The site on large ribosomal subunit protein uL14 poses a mixed chemical problem: hydrophobic side chains on its strands lie among acidic and basic ones, flanked by polar loops. An antibody Fv must cover the greasy patches without stranding the charges between them. Every structure and binding effect described here is computed, and none is measured.

Target sequence: MVQPQSIVQIADNSGAKIGRVFKVLGSSKKRYASIGELVVFSVQKAEPRKAVKKKDVLYGLVVRQRAPFRRKDGTYIRFDENAVVVLDDAKKEPLAGRIFGPVPREIGEKGYQKIISLAPEVV

Starting Fv: VH: QVQLQQSGAEVKKPGESLKISCEASGYSYIFLYIGWVRQMPGKGLEWMGIIDFSYLDTRYSPPFQGQVTITADRSITTAYLEWSSLKASDTAMYYCARVLFVNTKNSKDPWGQGTLVTVSS VL: DIQMTQSPDSLAVSLGERATINCESSQTIEDEDIGLSFLAWYQQKPGQPPKLLISWGSRRASGVPDRFSGSGSGTSFTLTISSLQAEDVAVYYCQQFFDDSYTFGQGTRLEIK

The two are predicted to dock like this:
């Protein structure tokens, strides 16, 4: 699960590499974001000569989390990192054209089919 | 490419009800946050409140809590500002504005054109 | 509520000269960990809705000329117009979005001297 102050890896080629979450989107009572949920983060590290820069503020979709995520069939998945994909500012589409690493199929079930199609592996 | 289109000017009498609208077009509602701003004649801007279209969660600025109702219809991406009983002191320009939490897009944070509400006997 | 106080209330500046508008918050509106301020600047011309100029303390909005810049930190913030043009005659507002009160400053009227 991801919360304000969490450090996240960027799982796309947007140019952002590391982000710090400062807001979890959703209801005013929401304190954590899990796989398929939305955060706002500040870019802490960015690749040189890319459009995204340090201190940019972006929307992110959580695609991997360290904490176990319970699936509908009762099984659990977990990852060795917390990772987000950078989203367009109002649509269910990634900002970048490539996704890195595995993406849970639940991302597609939440309406993010473009991310699924760009992912190298769907778990 | 978000556009905010507000309903037309209103002339009302004290005690009447009123519901004005702000239609947002060009975006999915999952990132849609619409705030309402009052500007009394010759005065500055006052924040009234904000609605989150994803959860229909509303937060009011304290002076406006209990004085107005902010609602939304997700199917037509429209926010509403409603008075159950208008007062002459409600005479003002009312703006809606999209609240955007990011800072790197070429998109603008658009405002509606404004709805003038005049309340007089 | 976080109170926002602008100074001056009105300002007259000659064409081509620098205009400076200040905004002070009653408490910090900066997040130290991300190094950004939860502050926006707006321009409002007569008969028009407000237009966003600057967000996050210093980030110019799309289509805003380079002569507009925002600076400051903590509780003290400045909007600078480096070379005033006739079209810049307007009322300018700061706004905090650090908490859910989204408070505006009282406004600063900018005129040509």
């Amino acid at each position: 699960m991801v919360q304000p102050q969490s450090i996240v890896q960027i799982a796309d080629n947007s140019g952002a590499k590391i982000g710090r979450v400062f807001k979890v989107l959703g209801s005013s009572k929401k304190r954590y974001a899990s796989i398929g949920e939305l955060v706002v983060f500040s870019v802490q590290k960015a690749e040189p000569r890319k459009a995204v820069k340090k201190k940019d503020v972006l929307y992110g979709l959580v695609v991997r989390q360290r904490a176990p995520f319970r699936r509908k069939d009762g099984t659990y998945i977990r990852f060795d990192e917390n990772a987000v994909v950078v989203l367009d500012d109002a649509k269910k589409e990634p900002l970048a054209g490539r996704i890195f690493g595995p993406v849970p199929r639940e991302i597609g079930e939440k309406g993010y089919q473009k991310i699924i199609s760009l992912a190298p592996e769907v778990v | 490419q978000v556009q905010l289109q507000q309903s037309g000017a209103e002339v009302k009498k004290p005690g009447e009800s009123l519901k004005i609208s702000c239609e947002a077009s060009g975006y999915s509602y999952i990132f849609l946050y619409i705030g309402w701003v009052r500007q009394m004649p010759g005065k500055g801007l006052e924040w009234m409140g904000i609605i989150d279209f994803s959860y229909l969660d509303t937060r009011y600025s304290p002076p406006f809590q209990g004085q107005v109702t902010i609602t939304a219809d997700r199917s037509i991406t429209t926010a509403y500002l409603e008075w159950s009983s208008l007062k002459a002191s409600d005479t003002a320009m009312y703006y809606c504005a999209r609240v955007l939490f990011v800072n790197t897009k070429n998109s603008k944070d658009p405002w509606g054109q404004g709805t003038l509400v005049t309340v007089s006997s | 509520d976080i109170q926002m106080t602008q100074s001056p209330d009105s300002l007259a500046v000659s064409l081509g000269e620098r205009a400076t508008i200040n905004c002070e918050s009653s408490q910090t509106i900066e997040d130290e960990d991300i190094g950004l301020s939860f502050l926006a600047w707006y321009q409002q011309k007569p008969g028009q809705p407000p237009k966003l100029l600057i967000s996050w303390g210093s980030r110019r909005a799309s289509g805003v000329p380079d002569r507009f810049s925002g600076s400051g930190s903590g509780t003290s913030f400045t909007l600078t117009i480096s070379s005033l043009q006739a079209e810049d005659v307007a009322v300018y507002y700061c706004q905090q979005f650090f908490d859910d009160s989204y408070t505006f400053g009282q406004g600063t009227r900018l005129e040509i001297k």

Numbering is sequential along each chain. Antibody residues are marked heavy or light, and unmarked residues belong to the target. Each step is compared with the parent sequence, the best design up to that point.

## Step 1: Two amides

Heavy Y55 rests on G26 and S27, and light I34 on F22 and S42. What does heavy Y55Q + light I34N do?

Prediction: The ranking holds about level, and the parent stays. Glutamine covers the same loop, while asparagine trades its packing for a hydrogen bond to S42. Heavy F101 loses a backbone hydrogen bond to Y59. Gains and losses may cancel.

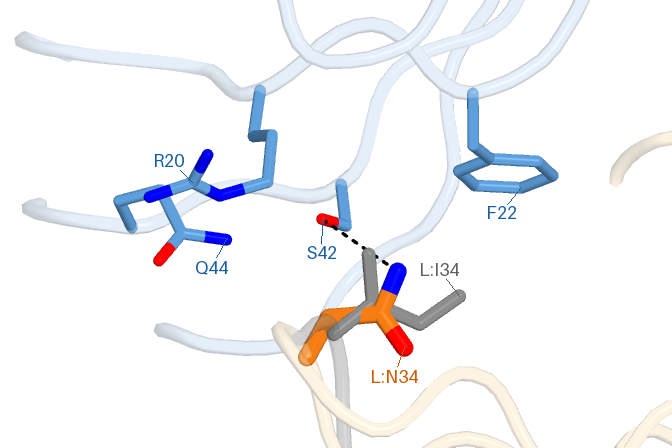
Light I34N near R20, F22, S42 and Q44, with the old side chain gray, the new one orange and target residues blue. Here and below, any dashes link polar atoms that lie close in one sampled model; the text counts only contacts that most of the models share.

## Step 2: Smaller side chains in CDR-H3

Heavy F101 lies against K23, L25, V40 and Y59, and heavy T104 against L58. How does heavy F101L + T104S compare?

Prediction: It ranks about the same and is not kept. Leucine packs only on Y59, and serine grazes D89. A smaller hydrophobic group seems adequate at heavy 101.

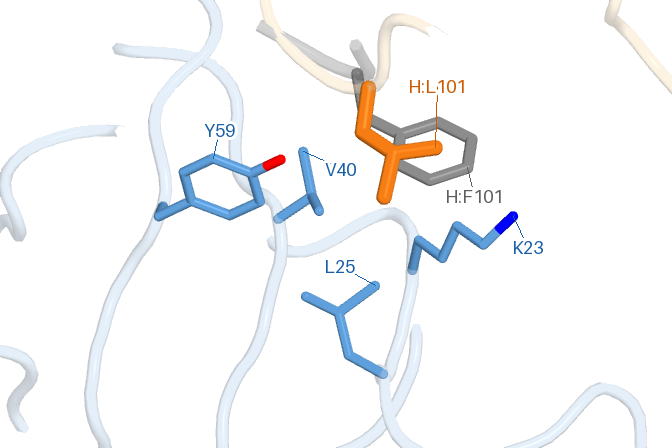
Heavy F101L beside K23, L25, V40 and Y59.

## Step 3: Arginine to lysine

Light R59 forms a salt bridge with D56 and hydrogen-bonds to the K55 backbone. Does light R59K matter?

Prediction: The design ranks higher and becomes the parent sequence. Lysine keeps the salt bridge but drops the backbone bond, so the contacts do not explain the gain.

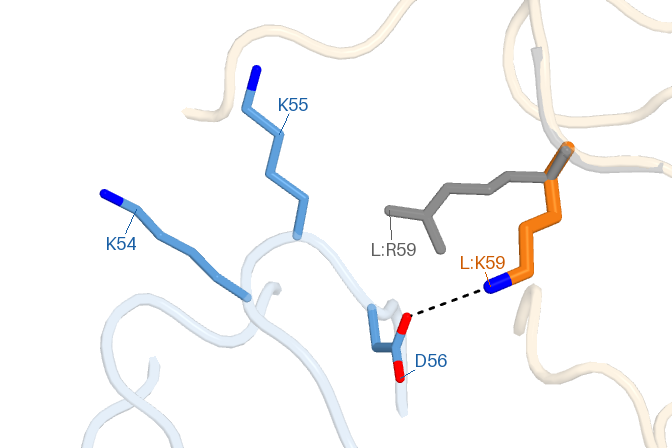
Light R59K with K54, K55 and D56.

## Step 4: Tryptophan to glutamate

Light W56 packs against F22 and V57. What follows from light W56E?

Prediction: The variant ranks far lower and is discarded. No reliable bound arrangement emerges. Glutamate probably fails because it removes a broad nonpolar surface and brings a charge to a hydrophobic patch.

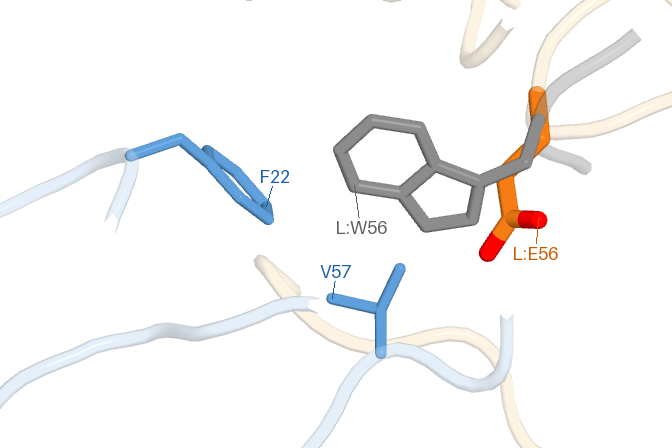
Light W56E alongside F22 and V57.

## Step 5: An acid and a serine in CDR-H3

Heavy N103 touches D56 and V57 and hydrogen-bonds to the V57 backbone, while heavy T104 now only brushes V57 and L58. Where does heavy N103D + T104S land?

Prediction: It ranks higher, and both substitutions are carried forward. Aspartate preserves the V57 bonds despite the like charge of D56, and serine hydrogen-bonds to D89. Light K59 exchanges its salt bridge for a bond to the K55 backbone, and heavy F101 leaves V40 and Y59. The new serine bond may help, but neither substitution is isolated.

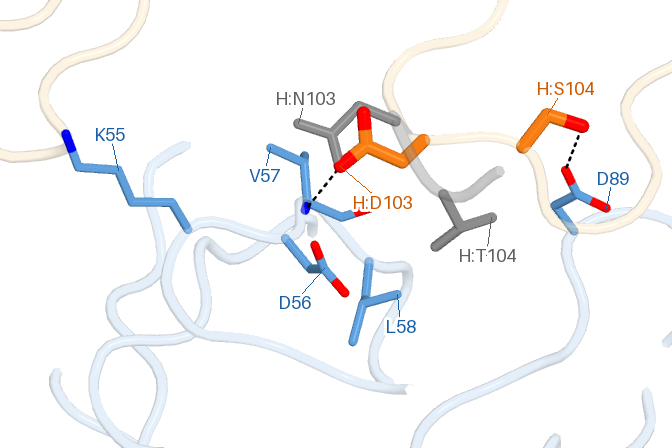
Heavy N103D + T104S among D56, V57, L58 and D89.

## Step 6: Aspartate to isoleucine

Heavy D103 bonds to the V57 backbone and sits close to acidic D56. What is the effect of heavy D103I?

Prediction: The parent stays, because the variant ranks lower. Isoleucine makes no stable contact, and light K59 releases K55. Losing the V57 hydrogen bonds apparently outweighs any relief of charge repulsion.

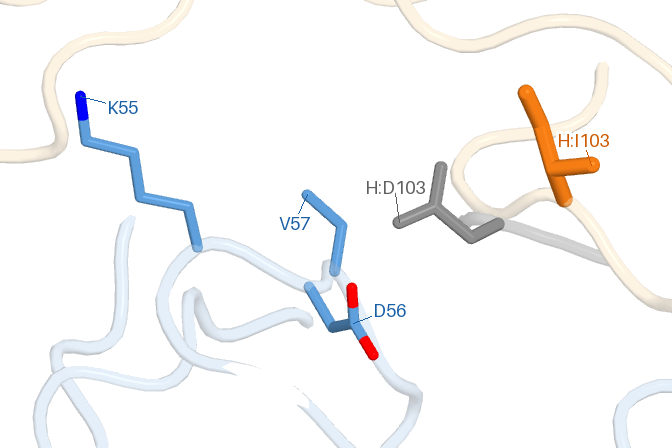
Heavy D103I next to K55, D56 and V57.

## Step 7: The acids of CDR-H2

Heavy D52 skims G26, and heavy D57 skims S27 and S28. How does heavy D52E + D57P fare?

Prediction: The ranking hardly moves, leaving the parent in place. Neither new residue engages the target steadily, though light K59 regains its salt bridge. These marginal contacts probably contribute little.

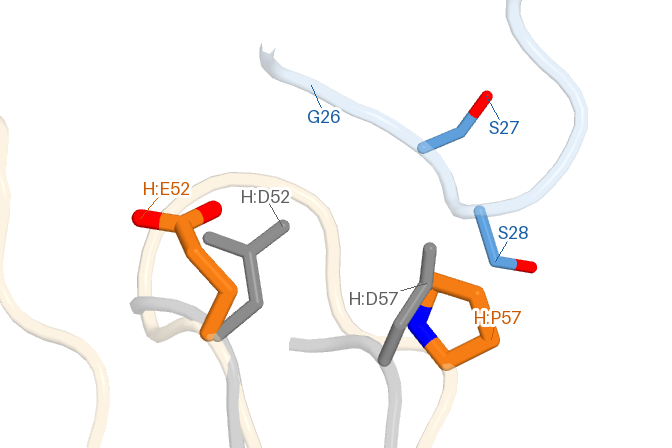
Heavy D52E + D57P by G26, S27 and S28.

## Step 8: Tyrosine to leucine

Heavy Y55 still covers G26 and S27. What happens with heavy Y55L?

Prediction: The two designs rank about equally, and tyrosine remains. Leucine covers the same residues, as glutamine does in step 1, suggesting that this loop needs no particular chemistry from heavy 55.

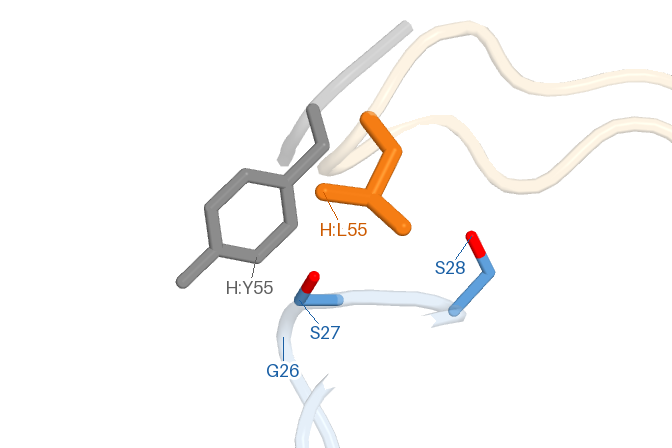
Heavy Y55L at G26, S27 and S28.

## Step 9: Serine and glycine in CDR-H3

Heavy F101 packs on K23 and L25, and heavy S104 bonds to D89. What does heavy F101S + S104G bring?

Prediction: This pair ranks far lower and is dropped. Serine finds no lasting partner, glycine only brushes V57 and L58, and heavy D103 loses its backbone pairing with V57. Lost hydrophobic bulk and a more flexible loop are both plausible causes.

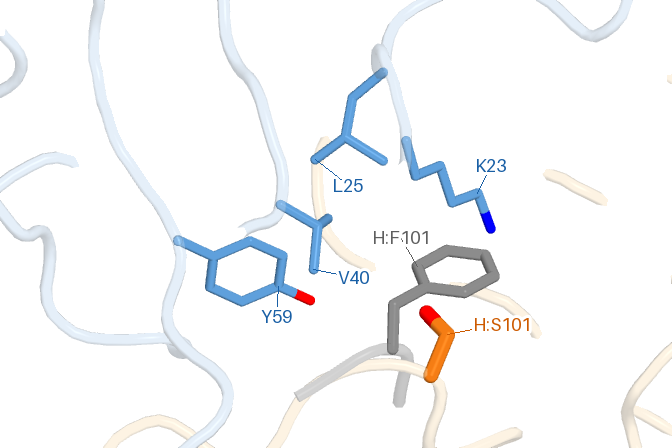
Heavy F101S with K23, L25, V40 and Y59.

## Step 10: A phenylalanine in each chain

Heavy F31 nestles among Y59, L87 and D89 through K92, while light F38 touches F22. How does heavy F31Y + light F38K rank?

Prediction: Far lower, so the parent is retained. Tyrosine shifts to L25, G26 and L38, and lysine makes no steady contact. Heavy R98 gains a salt bridge to D89, but its bond to that backbone and the heavy S104 bond both disappear. Uncovering F22 may be costly, although this pair cannot separate the causes.

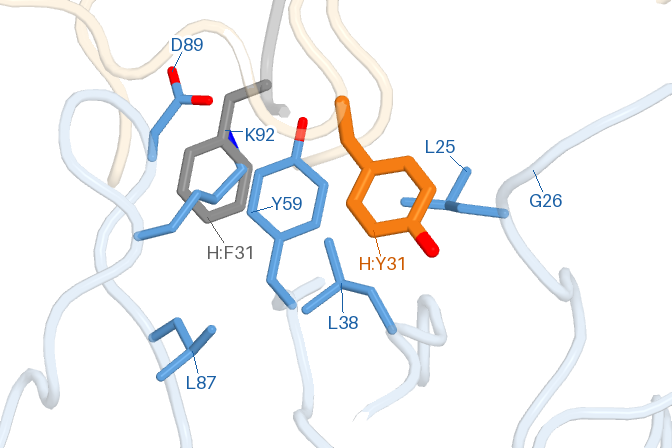
Heavy F31Y amid L25, G26, L38, Y59, L87 and D89.

## Step 11: Aspartate to tyrosine

Light D33 hydrogen-bonds to Q5. Does light D33Y shift the ranking?

Prediction: Not appreciably, and the parent stands. The ring packs on Q5 instead, so either kind of contact seems acceptable here.

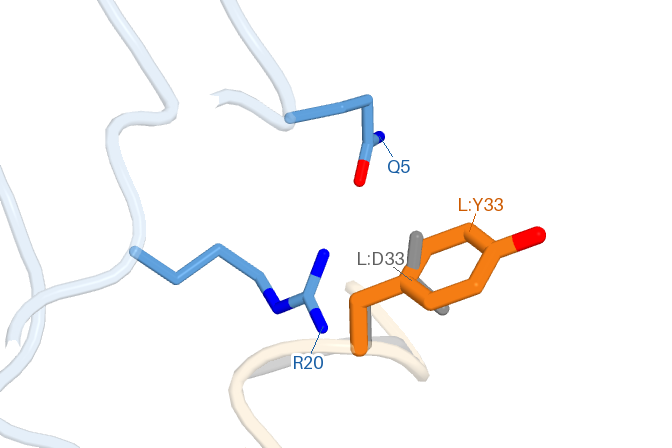
Light D33Y near Q5 and R20.

## Step 12: Leucine and aspartate in CDR-H3

Heavy D103 holds the V57 backbone, and heavy N106 lightly touches D88, D89 and A90. What comes of heavy D103L + N106D?

Prediction: The variant ranks lower and is set aside. Neither replacement keeps a steady contact. The lost V57 bonds echo step 6, though an added acid near D88 and D89 could also hurt.

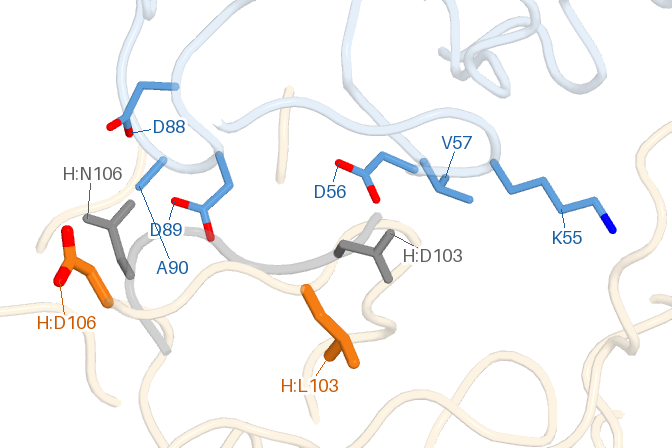
Heavy D103L + N106D with D56, V57, D88 and D89.

## Step 13: A leucine isomer

Light L36 makes only glancing contact with S42, K55 and V57. What does light L36I change?

Prediction: It ranks lower, so leucine stays. Isoleucine packs on F22, light I34 reaches R20, and light K59 bridges to D56. These added contacts leave the drop unexplained, although branching next to the backbone might strain the loop.

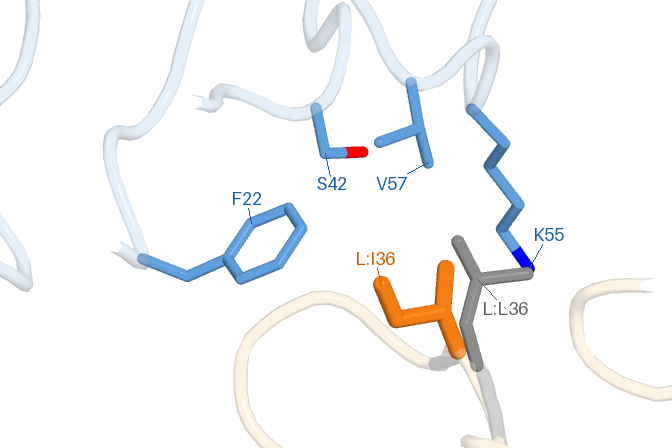
Light L36I among F22, S42, K55 and V57.

## Step 14: Two heavy-chain phenylalanines

Heavy F31 sits between Y59 and the loop from L87 to K92, and heavy F101 meets K23 and L25. How does heavy F31Y + F101L perform?

Prediction: The result is roughly a tie, and the parent continues. Tyrosine again moves to L25, G26 and L38, now bonding to the L38 backbone, while leucine covers L25 and Y59. Since tyrosine can be accommodated, suspicion for step 10 falls more on light F38K.

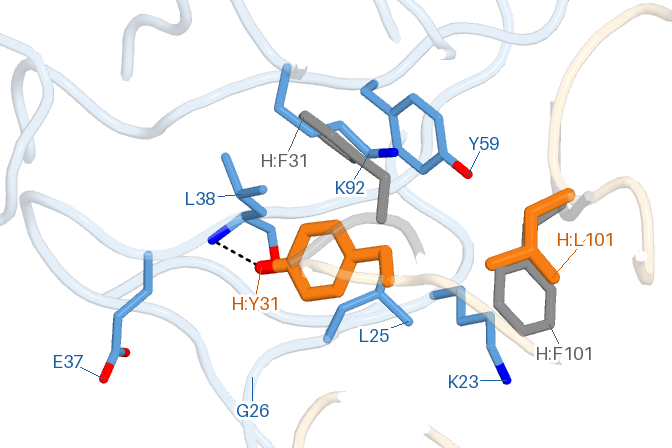
Heavy F31Y + F101L around K23, L25, G26, L38 and Y59.

## Step 15: Tyrosine with tryptophan

Heavy F31 contacts Y59 and the loop around D89, and heavy D103 bonds to V57. What is expected of heavy F31Y + D103W?

Prediction: A lower rank, with neither substitution kept. Tyrosine relocates as before. Tryptophan retains the backbone pairing with V57 but loses aspartate's additional hydrogen bond and packing. Together with steps 6 and 12, this suggests that heavy 103 suits a small polar residue.

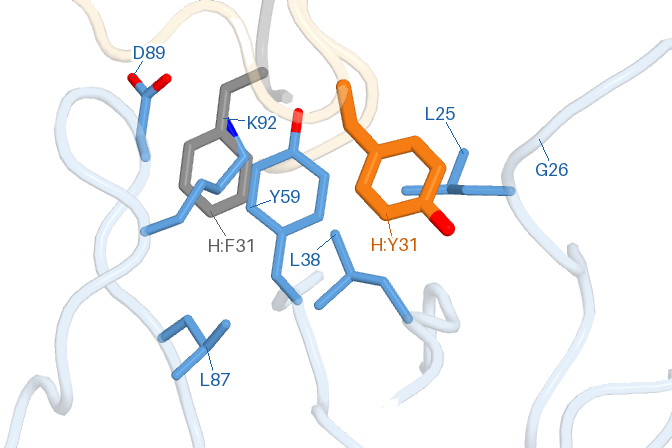
Heavy F31Y beside L25, G26, L38, Y59 and D89.

## Step 16: Tyrosine with phenylalanine

Heavy F31 leans on Y59 and the loop around D89, while light L36 grazes S42, K55 and V57. Where does heavy F31Y + light L36F fall?

Prediction: It ranks about level with the parent, which is retained. Tyrosine packs on L25 and L38, and phenylalanine on K55 and V57. Light 36 seems able to take a ring, which fits shape mattering more than size in step 13.

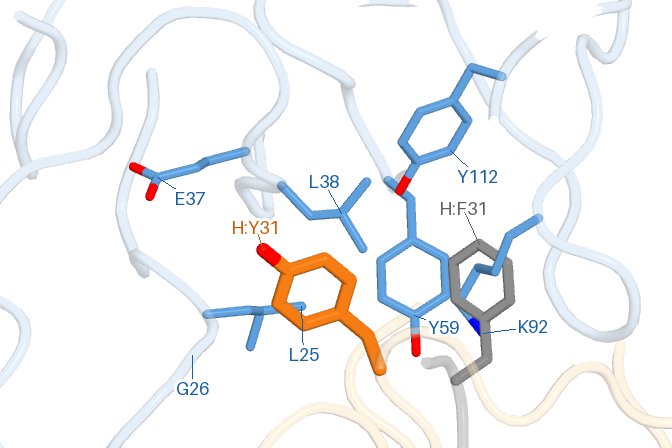
Heavy F31Y with L25, L38, Y59 and K92.

## Step 17: Aspartate and valine in CDR-H1

Heavy S28 pairs with the A90 backbone and touches K91, while heavy I30 packs on L38 and K92. What does heavy S28D + I30V yield?

Prediction: The pair ranks higher and is adopted. Aspartate keeps the A90 bond and now lies against K92, and valine preserves isoleucine's contacts. Elsewhere, heavy Y33 reaches L25, heavy Y55 reaches K30 and light D33 reaches R20. An acid near lysines may be favorable, though no salt bridge appears and the credit cannot be divided.

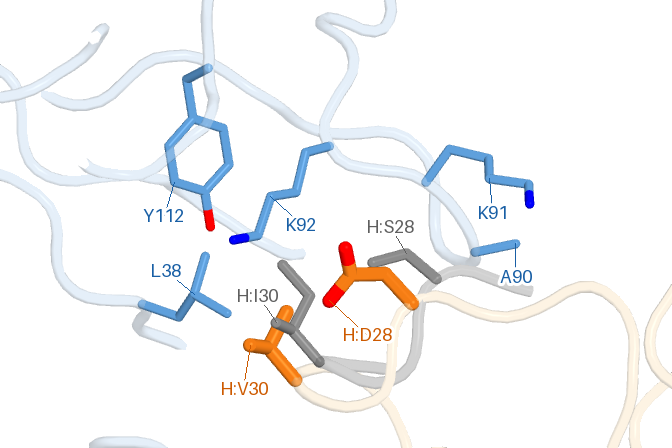
Heavy S28D + I30V by L38, A90, K91 and K92.

## What the target asks of a binder

The best design combines heavy S28D + I30V + N103D + T104S with light R59K. It ranks far higher than the start, and its interface is predicted with confidence.

Final Fv: VH: QVQLQQSGAEVKKPGESLKISCEASGYDYVFLYIGWVRQMPGKGLEWMGIIDFSYLDTRYSPPFQGQVTITADRSITTAYLEWSSLKASDTAMYYCARVLFVDSKNSKDPWGQGTLVTVSS VL: DIQMTQSPDSLAVSLGERATINCESSQTIEDEDIGLSFLAWYQQKPGQPPKLLISWGSKRASGVPDRFSGSGSGTSFTLTISSLQAEDVAVYYCQQFFDDSYTFGQGTRLEIK

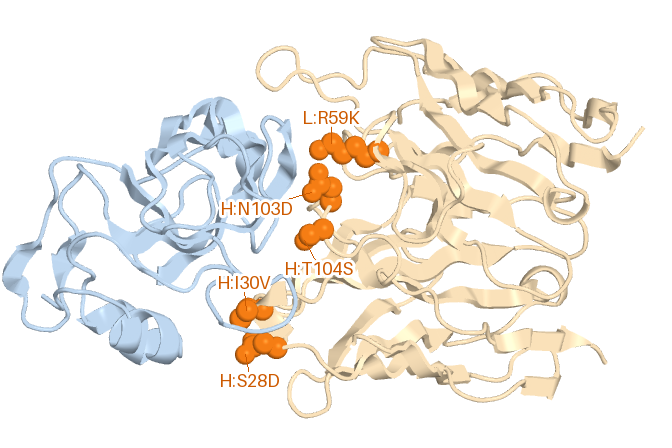
The final complex, with the target pale blue, the binder pale orange and side chains that differ from the start as orange spheres.

The predictions favor hydrophobic cover for the strands: tryptophan at light 56 over F22 and V57, probably phenylalanine at light 38, and phenylalanine or leucine at heavy 101 near L25. An aromatic ring at heavy 31 covers L38, with phenylalanine also reaching Y59 and the loop around D89.

They also favor backbone hydrogen bonds to V57 from a small polar heavy 103, and to A90 from heavy 28. The preferred pairs are aspartate and serine at heavy 103 and 104, and aspartate and valine at heavy 28 and 30. Lysine is preferred to arginine at light 59, while heavy 55 and light 33 tolerate varied side chains.

The predictions argue against charges in place of the aromatics on F22, large hydrophobic residues at heavy 103, isoleucine at light 36, and stripping heavy 101 and 104 down together.